# A helical minibinder against a dioxygenase ferredoxin

The site on the ferredoxin subunit of naphthalene 1,2-dioxygenase from Alphaproteobacteria poses a problem of mixed chemistry. Its strands place positively charged arginines beside a methionine and a phenylalanine, while its loops present histidines, prolines, a leucine and backbone groups able to form hydrogen bonds. A binder has to cover the nonpolar patches while finding partners for the polar groups it shields from water.

Target sequence: MRIPLAQLPANGTHIVECDGRRVLLCRSQKGIHAIAEMCPHQKLSLDGGRVRGDFIMCPHHGARFNLEDGRSLSPLTTNGLTLYPVRIDGDMIEVDC

Starting binder, 84 residues: PAELEEDYEEFMRLFRKVVRDYEEEESPGYKRALFEHLKGMAEMFLNEVKEKYRDEENPEVRREVREARERMKRELERILESLQ

Modelled complex:
Amino acid sequence: MRIPLAQLPANGTHIVECDGRRVLLCRSQKGIHAIAEMCPHQKLSLDGGRVRGDFIMCPHHGARFNLEDGRSLSPLTTNGLTLYPVRIDGDMIEVDC
Amino acid sequence: PAELEEDYEEFMRLFRKVVRDYEEEESPGYKRALFEHLKGMAEMFLNEVKEKYRDEENPEVRREVREARERMKRELERILESLQ
């Protein structure tokens, strides 16, 4: 699926639907990432979480996850993120889910 | 700077929520995990402040950020110490 880059704020998140899945787009200083919307810790939405450099922090309990490999950076869970391929084409974000 | 203070206030809302989770947790093992998690959250925020202003060239802004970061560090440390 394709979405304008302008819809994704710096250090922000944006939910999209892709093949019936809810995917969270994350924009950090290091790039654009696409992950499953639900936090692995307690299955609450990661939308609105703190996005910085190479991690997202869940807004509900502060669990952090690495956006490049999905691993948990918190002792609260060993479960990691589901990641989806994403690329930038001009002013568009392309997500492969 | 005003953006730093606003960001800290937002962070502190979540941090204090997790402090309450720690205070209410009865399982010793999970309570210890929550404490280590809180320490990690504090370290993460203070590092983000340092990195965000690493290349700041205005000496007045650099001093203001350093002083704010030290105040925030003292506050976070005081809270963490109060839990032990």
């Amino acid at each position: 699926m394709r979405i304008p880059l302008a819809q994704l704020p710096a250090n922000g998140t944006h939910i999209v639907e892709c093949d019936g899945r809810r995917v969270l787009l994350c924009r950090s200083q290091k790039g654009i990432h696409a992950i499953a919307e639900m936090c692995p810790h307690q299955k609450l939405s990661l939308d609105g979480g703190r996005v910085r450099g190479d991690f997202i922090m869940c807004p509900h309990h502060g669990a952090r996850f690495n956006l490049e490999d999905g691993r948990s950076l918190s002792p609260l869970t060993t479960n990691g993120l589901t990641l989806y391929p994403v690329r930038i084409d001009g002013d568009m974000i392309e997500v492969d889910c | 700077p005003a953006e730093l203070e606003e960001d800290y206030e937002e962070f502190m809302r979540l941090f204090r929520k997790v402090v309450r989770d720690y205070e209410e947790e009865e399982s010793p093992g999970y309570k210890r995990a929550l404490f280590e998690h809180l320490k990690g959250m504090a370290e993460m925020f203070l590092n983000e402040v340092k990195e965000k202003y690493r290349d700041e060239e205005n000496p007045e802004v650099r001093r203001e950020v350093r002083e704010a970061r030290e105040r925030m560090k003292r506050e976070l440390e005081r809270i963490l110490e109060s839990l032990q």

The binder meets the site with two helices. Helix 1 runs from the target's R50 and R52, past M57, to the loop carrying H60 and H61. Helix 2 returns from the target's P75 and L76 toward F55 and the arginines. All structures and binding outcomes here are computed predictions, not experimental measurements. Each variant makes one replacement in the running best and is compared with it.

## Helix 1, from R50 to the histidine loop

The first variant, F11->E in helix 1, is disfavored by the calculation. The binder's F11 only grazes the target's R50, and glutamate could in principle pair with that arginine, but the variant has no reliable docked position. The ring may supply nonpolar bulk that a charged group cannot.

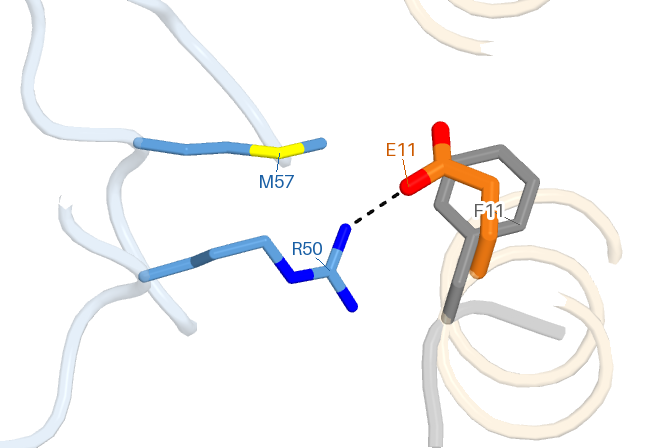
F11->E near the target's R50 and M57, with the old side chain in gray, the new one in orange and target residues in blue, as in all the close-ups. In every panel, a dashed line is a polar contact in that particular model; the discussion ignores those that don't recur across predictions.

With V18->L, farther along helix 1, predicted binding is weaker. Valine rests against the target's H61, whereas the leucine variant cannot be placed with confidence. Both residues are nonpolar, so the difficulty may lie in leucine's longer reach and different branching.

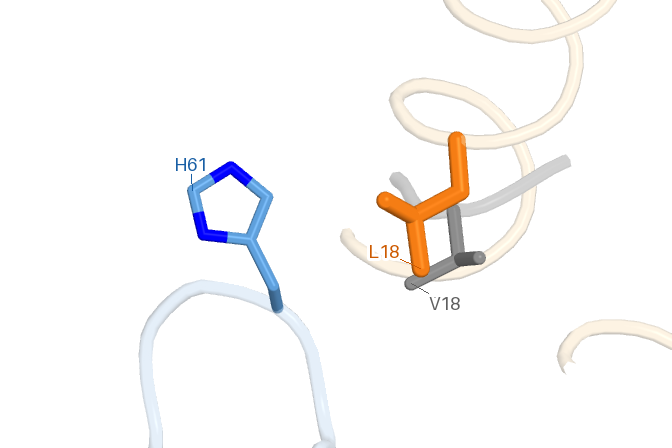
V18->L beside the target's H61.

K17->E, at the neighboring position, is predicted to destabilize the complex greatly. The binder's lysine hydrogen bonds to the backbone of the target's H60, presumably at the carbonyl oxygen. Glutamate has no hydrogen to donate and would repel that oxygen, which may explain why no convincing arrangement emerges.

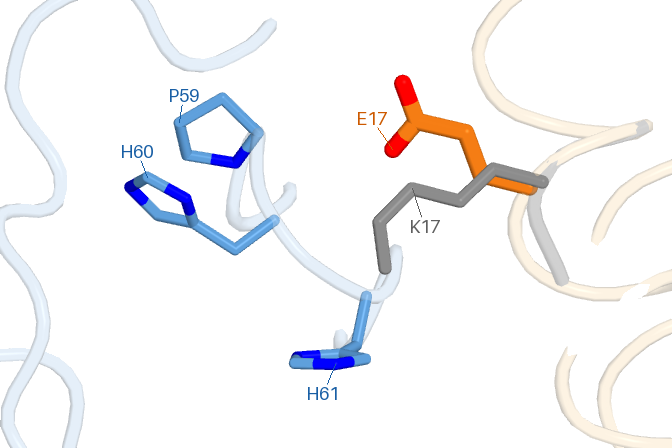
K17->E laid onto the earlier design's pose, with the target's P59, H60 and H61.

L14->F, in the middle of helix 1, makes the modelled interaction much weaker. Leucine packs against the target's M57 and H61; with phenylalanine, the docking becomes uncertain. A broad, rigid ring probably fits this space poorly.

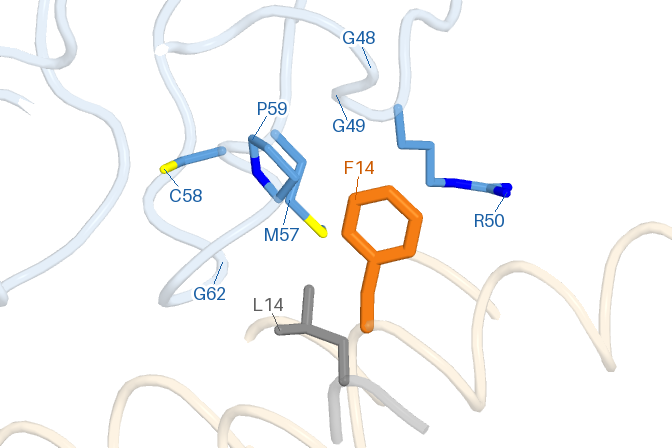
L14->F among target residues including R50, M57, P59 and G62.

At the same position, L14->K is expected to hurt badly. Again the model finds no dependable pose. Lysine is flexible, but it would bring a charge into the patch that leucine covers. Together, the two variants suggest that both shape and nonpolar character matter here.

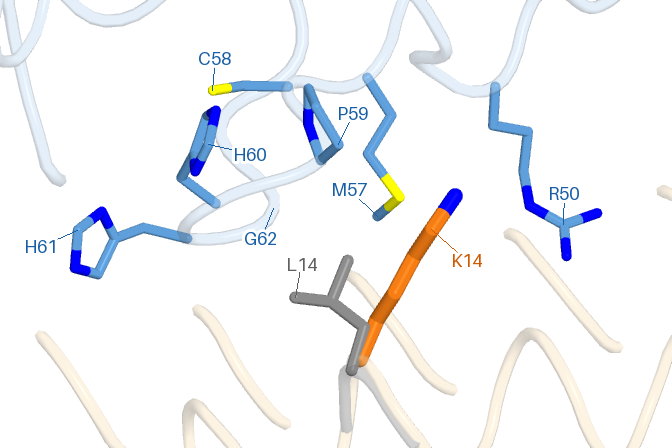
L14->K laid onto the earlier design's pose, with the target's R50 and M57 through G62.

The calculation disfavors K17->H. Histidine can donate a hydrogen bond, but it is shorter than lysine and mostly uncharged, so it may serve the backbone of the target's H60 less well. That remains an inference, since this variant's placement is unresolved. K17 stays, and the starting design is still the running best.

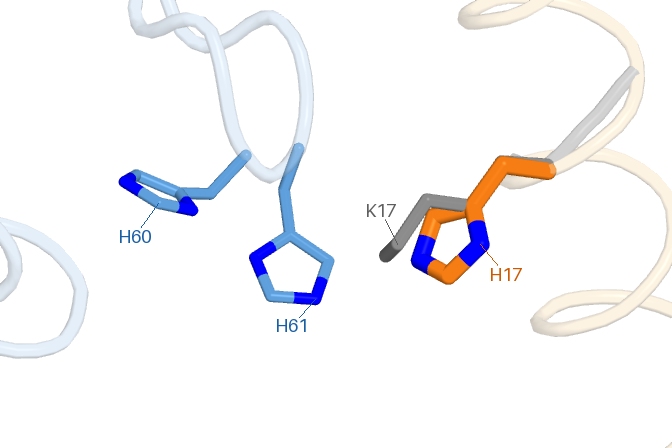
K17->H near the target's H60 and H61.

## Across the loops and strands

A33->L in helix 2 makes the modelled interaction stronger. Alanine hardly reaches the target's P75 and L76, while leucine packs on both, a plausible gain in nonpolar coverage. The surrounding contacts shift as well: the binder's Y30 and L34 leave L76, and its H37 loses a hydrogen bond to the target's S74. L33 is carried forward.

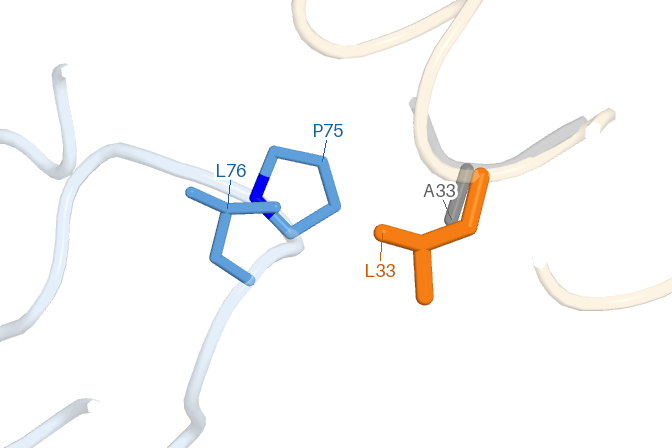
A33->L beside the target's P75 and L76.

Next comes M44->A, also in helix 2, which is predicted to stabilize the complex. Methionine lies against the target's F55, M57 and R64, and alanine keeps only the contact with R64. Elsewhere, however, the binder's H37 recovers its hydrogen bond to S74 and its M41 gains packing on the target's G62. Removing bulk may let the helix seat better along its length. A44 joins the running best.

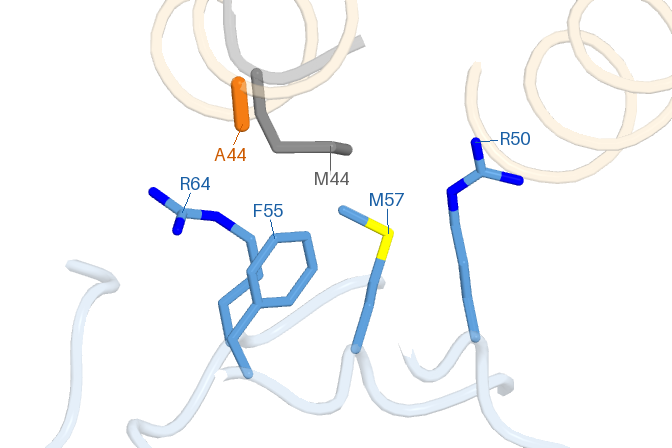
M44->A with the target's R50, F55, M57 and R64.

Back in helix 1, K17->R leaves predicted binding about the same. The hydrogen bond moves from the backbone of the target's H60 to that of P59. Arginine, like lysine, is a long, positively charged donor, which would explain why it is tolerated where glutamate and histidine are not. The running best keeps lysine.

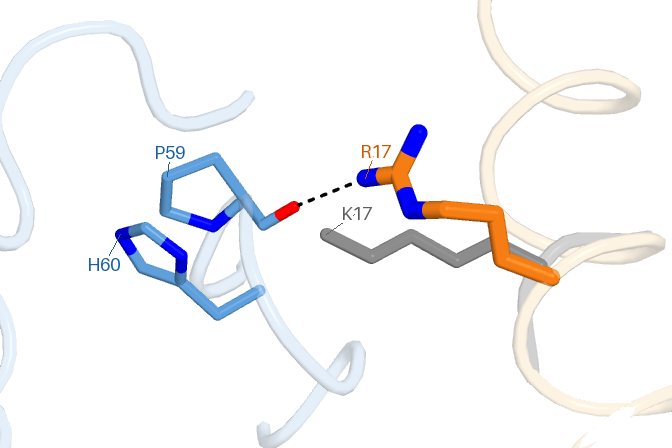
K17->R beside the target's P59 and H60.

For E48->I in helix 2, predicted binding is far weaker. The glutamate forms a salt bridge with the target's R50 and packs on R52 and F55. Isoleucine offers nonpolar surface but nothing to balance the arginines' charge, a likely reason that the variant lacks a well-defined binding position.

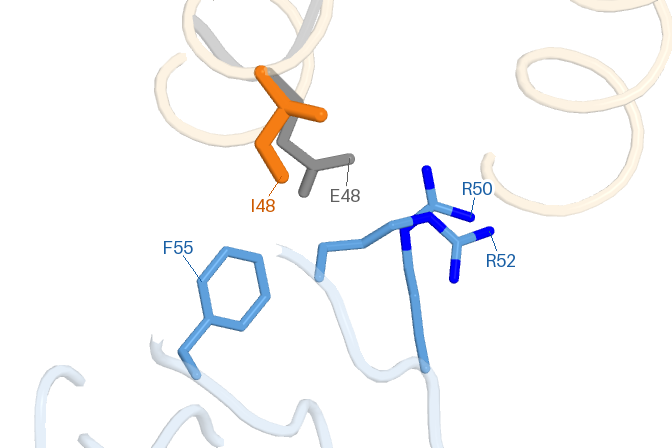
E48->I laid onto the earlier design's pose, with the target's R50, R52 and F55.

H37->N, midway along helix 2, is strongly favored by the calculation. Asparagine keeps histidine's hydrogen bonds to the target's H61 backbone and S74, along with its packing on P75 and L76, but no longer packs on G62. The binder's Y30 and L34 return to L76, while L33 draws away from P75 and L76. The compact amide may make the same bonds with less crowding, though the contacts alone do not account for the size of the gain. This variant becomes the running best.

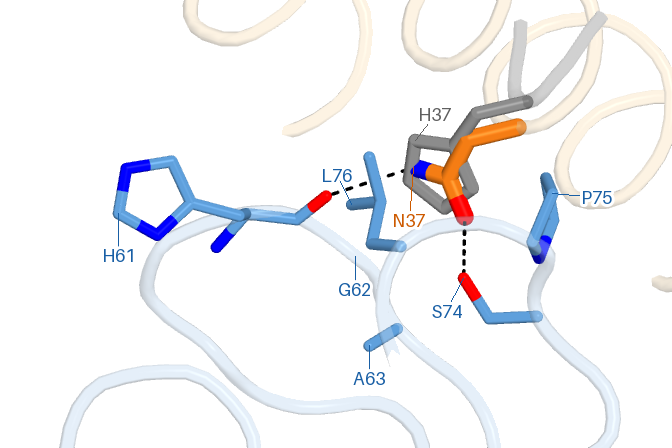
H37->N between the target's H61, G62 and A63 and its S74, P75 and L76.

## Around R50 and R52

F11->T in helix 1 is predicted to destabilize the complex severely. In the running best, the binder's F11 packs on the target's R50 and M57. Threonine trades that packing for a hydrogen bond to R50, and the binder's F45 also loses its contact with this arginine. As with glutamate earlier, a polar partner for R50 seems a poor substitute for the ring's broad surface.

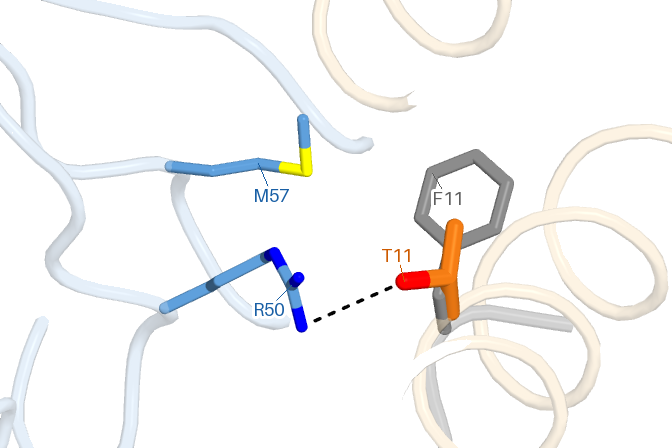
F11->T with the target's R50 and M57.

One helical turn earlier, D7->T makes the modelled interaction much weaker. Aspartate forms salt bridges with the target's R50 and R52, whereas neutral threonine only brushes R50. On helix 2, the binder's F45 loses its packing on R50 and E48 its packing on F55. The charge pairing probably holds this whole end of the interface in position.

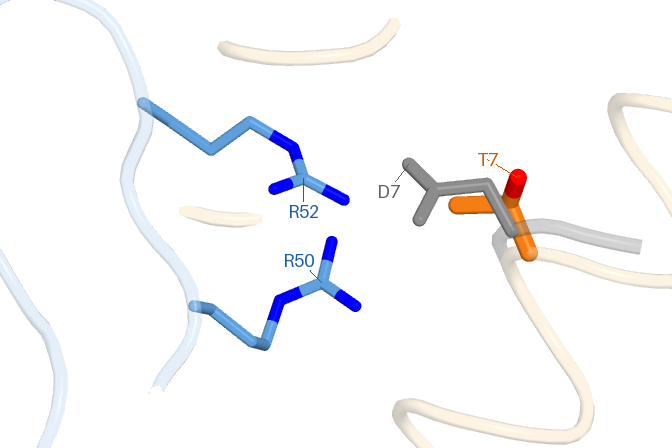
D7->T facing the target's R50 and R52.

## The L76 end and the arginine end

L33->V in helix 2 makes no appreciable difference to predicted binding. By this stage leucine only skims the target's P75 and L76. Valine packs on both, but the binder's Y30 and L34 lose their hold on L76. These residues appear to offer alternative ways of covering the same patch. L33 is retained.

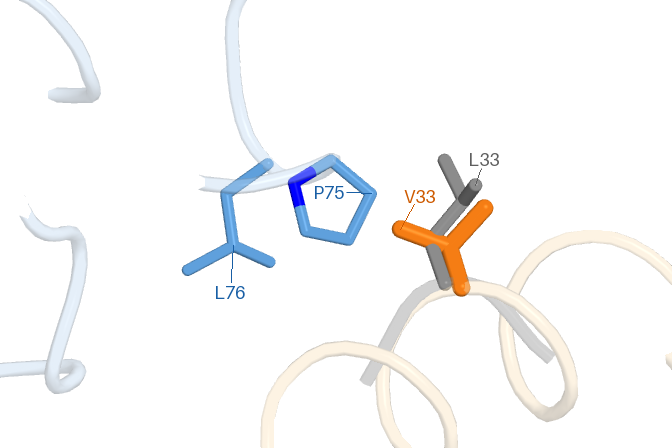
L33->V next to the target's P75 and L76.

At the other end of the helix 2 contact surface, F45->R is expected to hurt greatly. Phenylalanine packs on the target's R50, while the new arginine makes no lasting contact with the target. An aromatic face can lie favorably against an arginine, so the replacement probably both removes useful packing and brings like charges together.

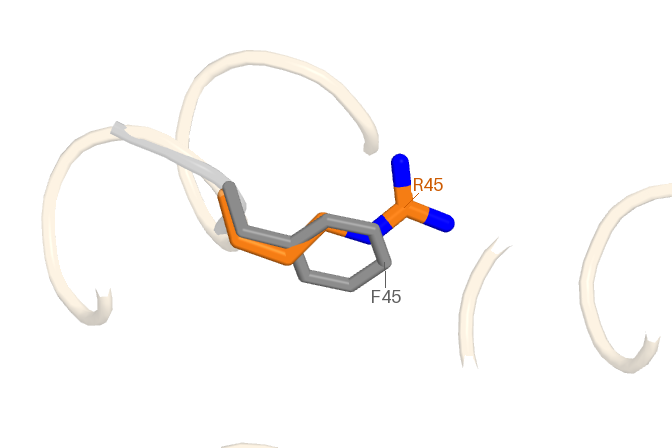
F45->R with the old binder laid onto the new pose and no target residue close enough to be drawn.

With Y30->F, early in helix 2, the modelled interaction gets weaker. Both rings pack on the target's L76, but only tyrosine hydrogen bonds to the target's H41. Because the residues differ by just a hydroxyl group, that bond is the likeliest source of the difference.

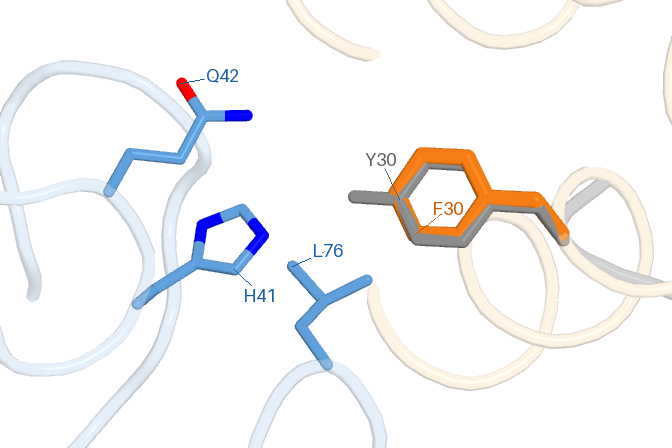
Y30->F with the target's H41, Q42 and L76.

E48->N in helix 2 is heavily disfavored by the calculation. Asparagine is polar, but it is shorter than glutamate and cannot form the salt bridge to the target's R50, and the variant does not settle into a credible complex. Taken with the isoleucine result, this points to a need for negative charge, perhaps also for glutamate's length.

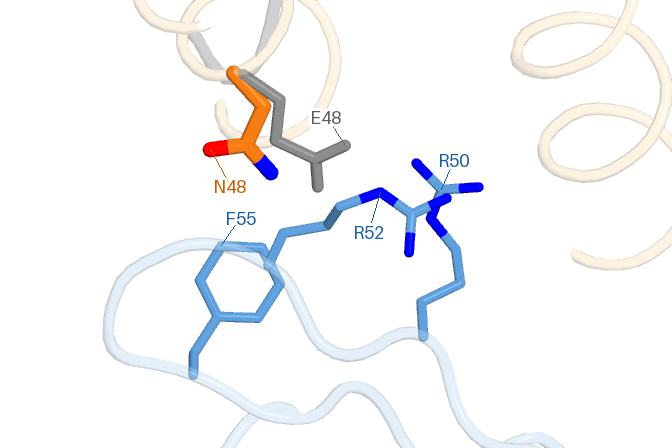
E48->N laid onto the earlier design's pose, with the target's R50, R52 and F55.

Predicted binding is essentially unchanged by D21->A in helix 1. Aspartate sits at the fringe of the target's H60 and H61, and alanine only grazes H61. Unlike D7 and E48, this acid has no salt bridge to the target to lose. The replacement is not carried forward.

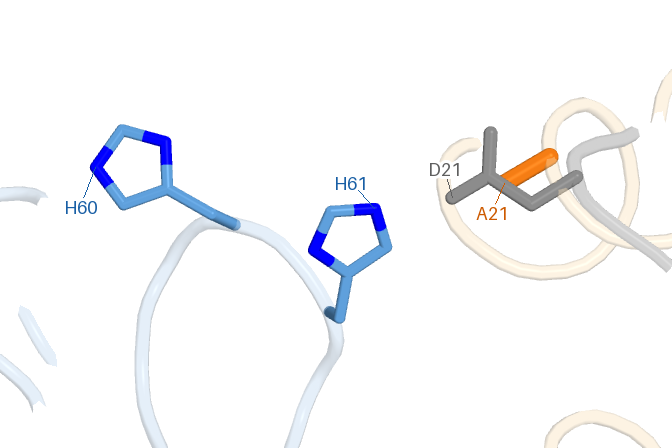
D21->A near the target's H60 and H61.

L34->W in helix 2 is expected neither to help nor to hurt. Tryptophan preserves leucine's packing on the target's L76 and extends to H61. Meanwhile the binder's Y30 leaves L76, and its E10 loses a salt bridge to R50. The gains and losses may roughly cancel, and L34 stays.

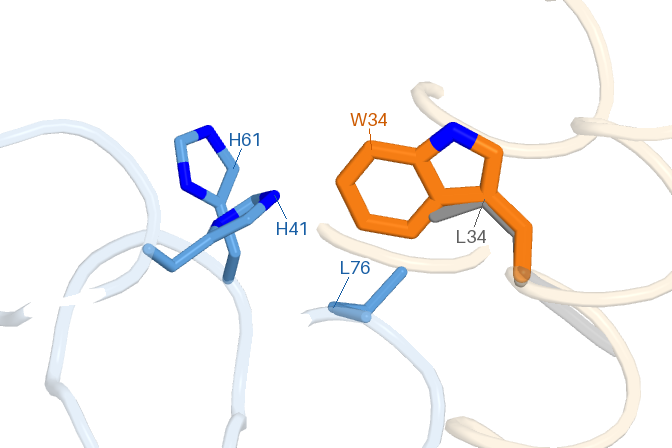
L34->W with the target's H41, H61 and L76.

## What the target wants from a binder

The overall best design carries A33->L, M44->A and H37->N, all in helix 2. Its predicted binding is far stronger than that of the starting design, and its interface is modelled with confidence.

Final binder: PAELEEDYEEFMRLFRKVVRDYEEEESPGYKRLLFENLKGMAEAFLNEVKEKYRDEENPEVRREVREARERMKRELERILESLQ

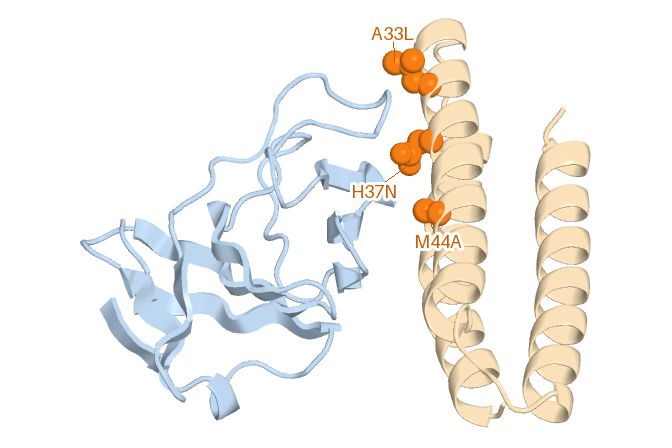
The whole final complex, with the target in pale blue, the binder in pale orange and the side chains that differ from the start as orange spheres.

Around the target's R50 and R52, the predictions favor acids and aromatic rings together. The binder's D7 and E48 supply negative charge, joined by E10, which is not tested by replacement. F11 and F45 pack on R50, with F11 also covering M57. Neutral residues at 7 or 48, polar residues at 11 and arginine at 45 are all disfavored.

In the center, the calculation prefers modest side chains. The binder's L14 fits against the target's M57 and P59, V18 against H61, and A44 against F55 and R64, while the unaltered M41 covers M57 and G62. Extra bulk at these first three positions is best avoided, as is lysine at 14. Position 17 favors a long, positive donor, although its backbone hydrogen bond is not among the final model's contacts.

At the loops, the predictions favor well-placed hydrogen bonds with nonpolar packing around them. The binder's N37 links the target's H61 backbone and S74, and Y30 reaches H41 through its hydroxyl. Positions 33 and 34 accept more than one nonpolar side chain near L76, and position 21 does as well with alanine as with aspartate. Added contact at these edges is not enough by itself to strengthen predicted binding, so each replacement needs judging by what it does to its neighbors as well.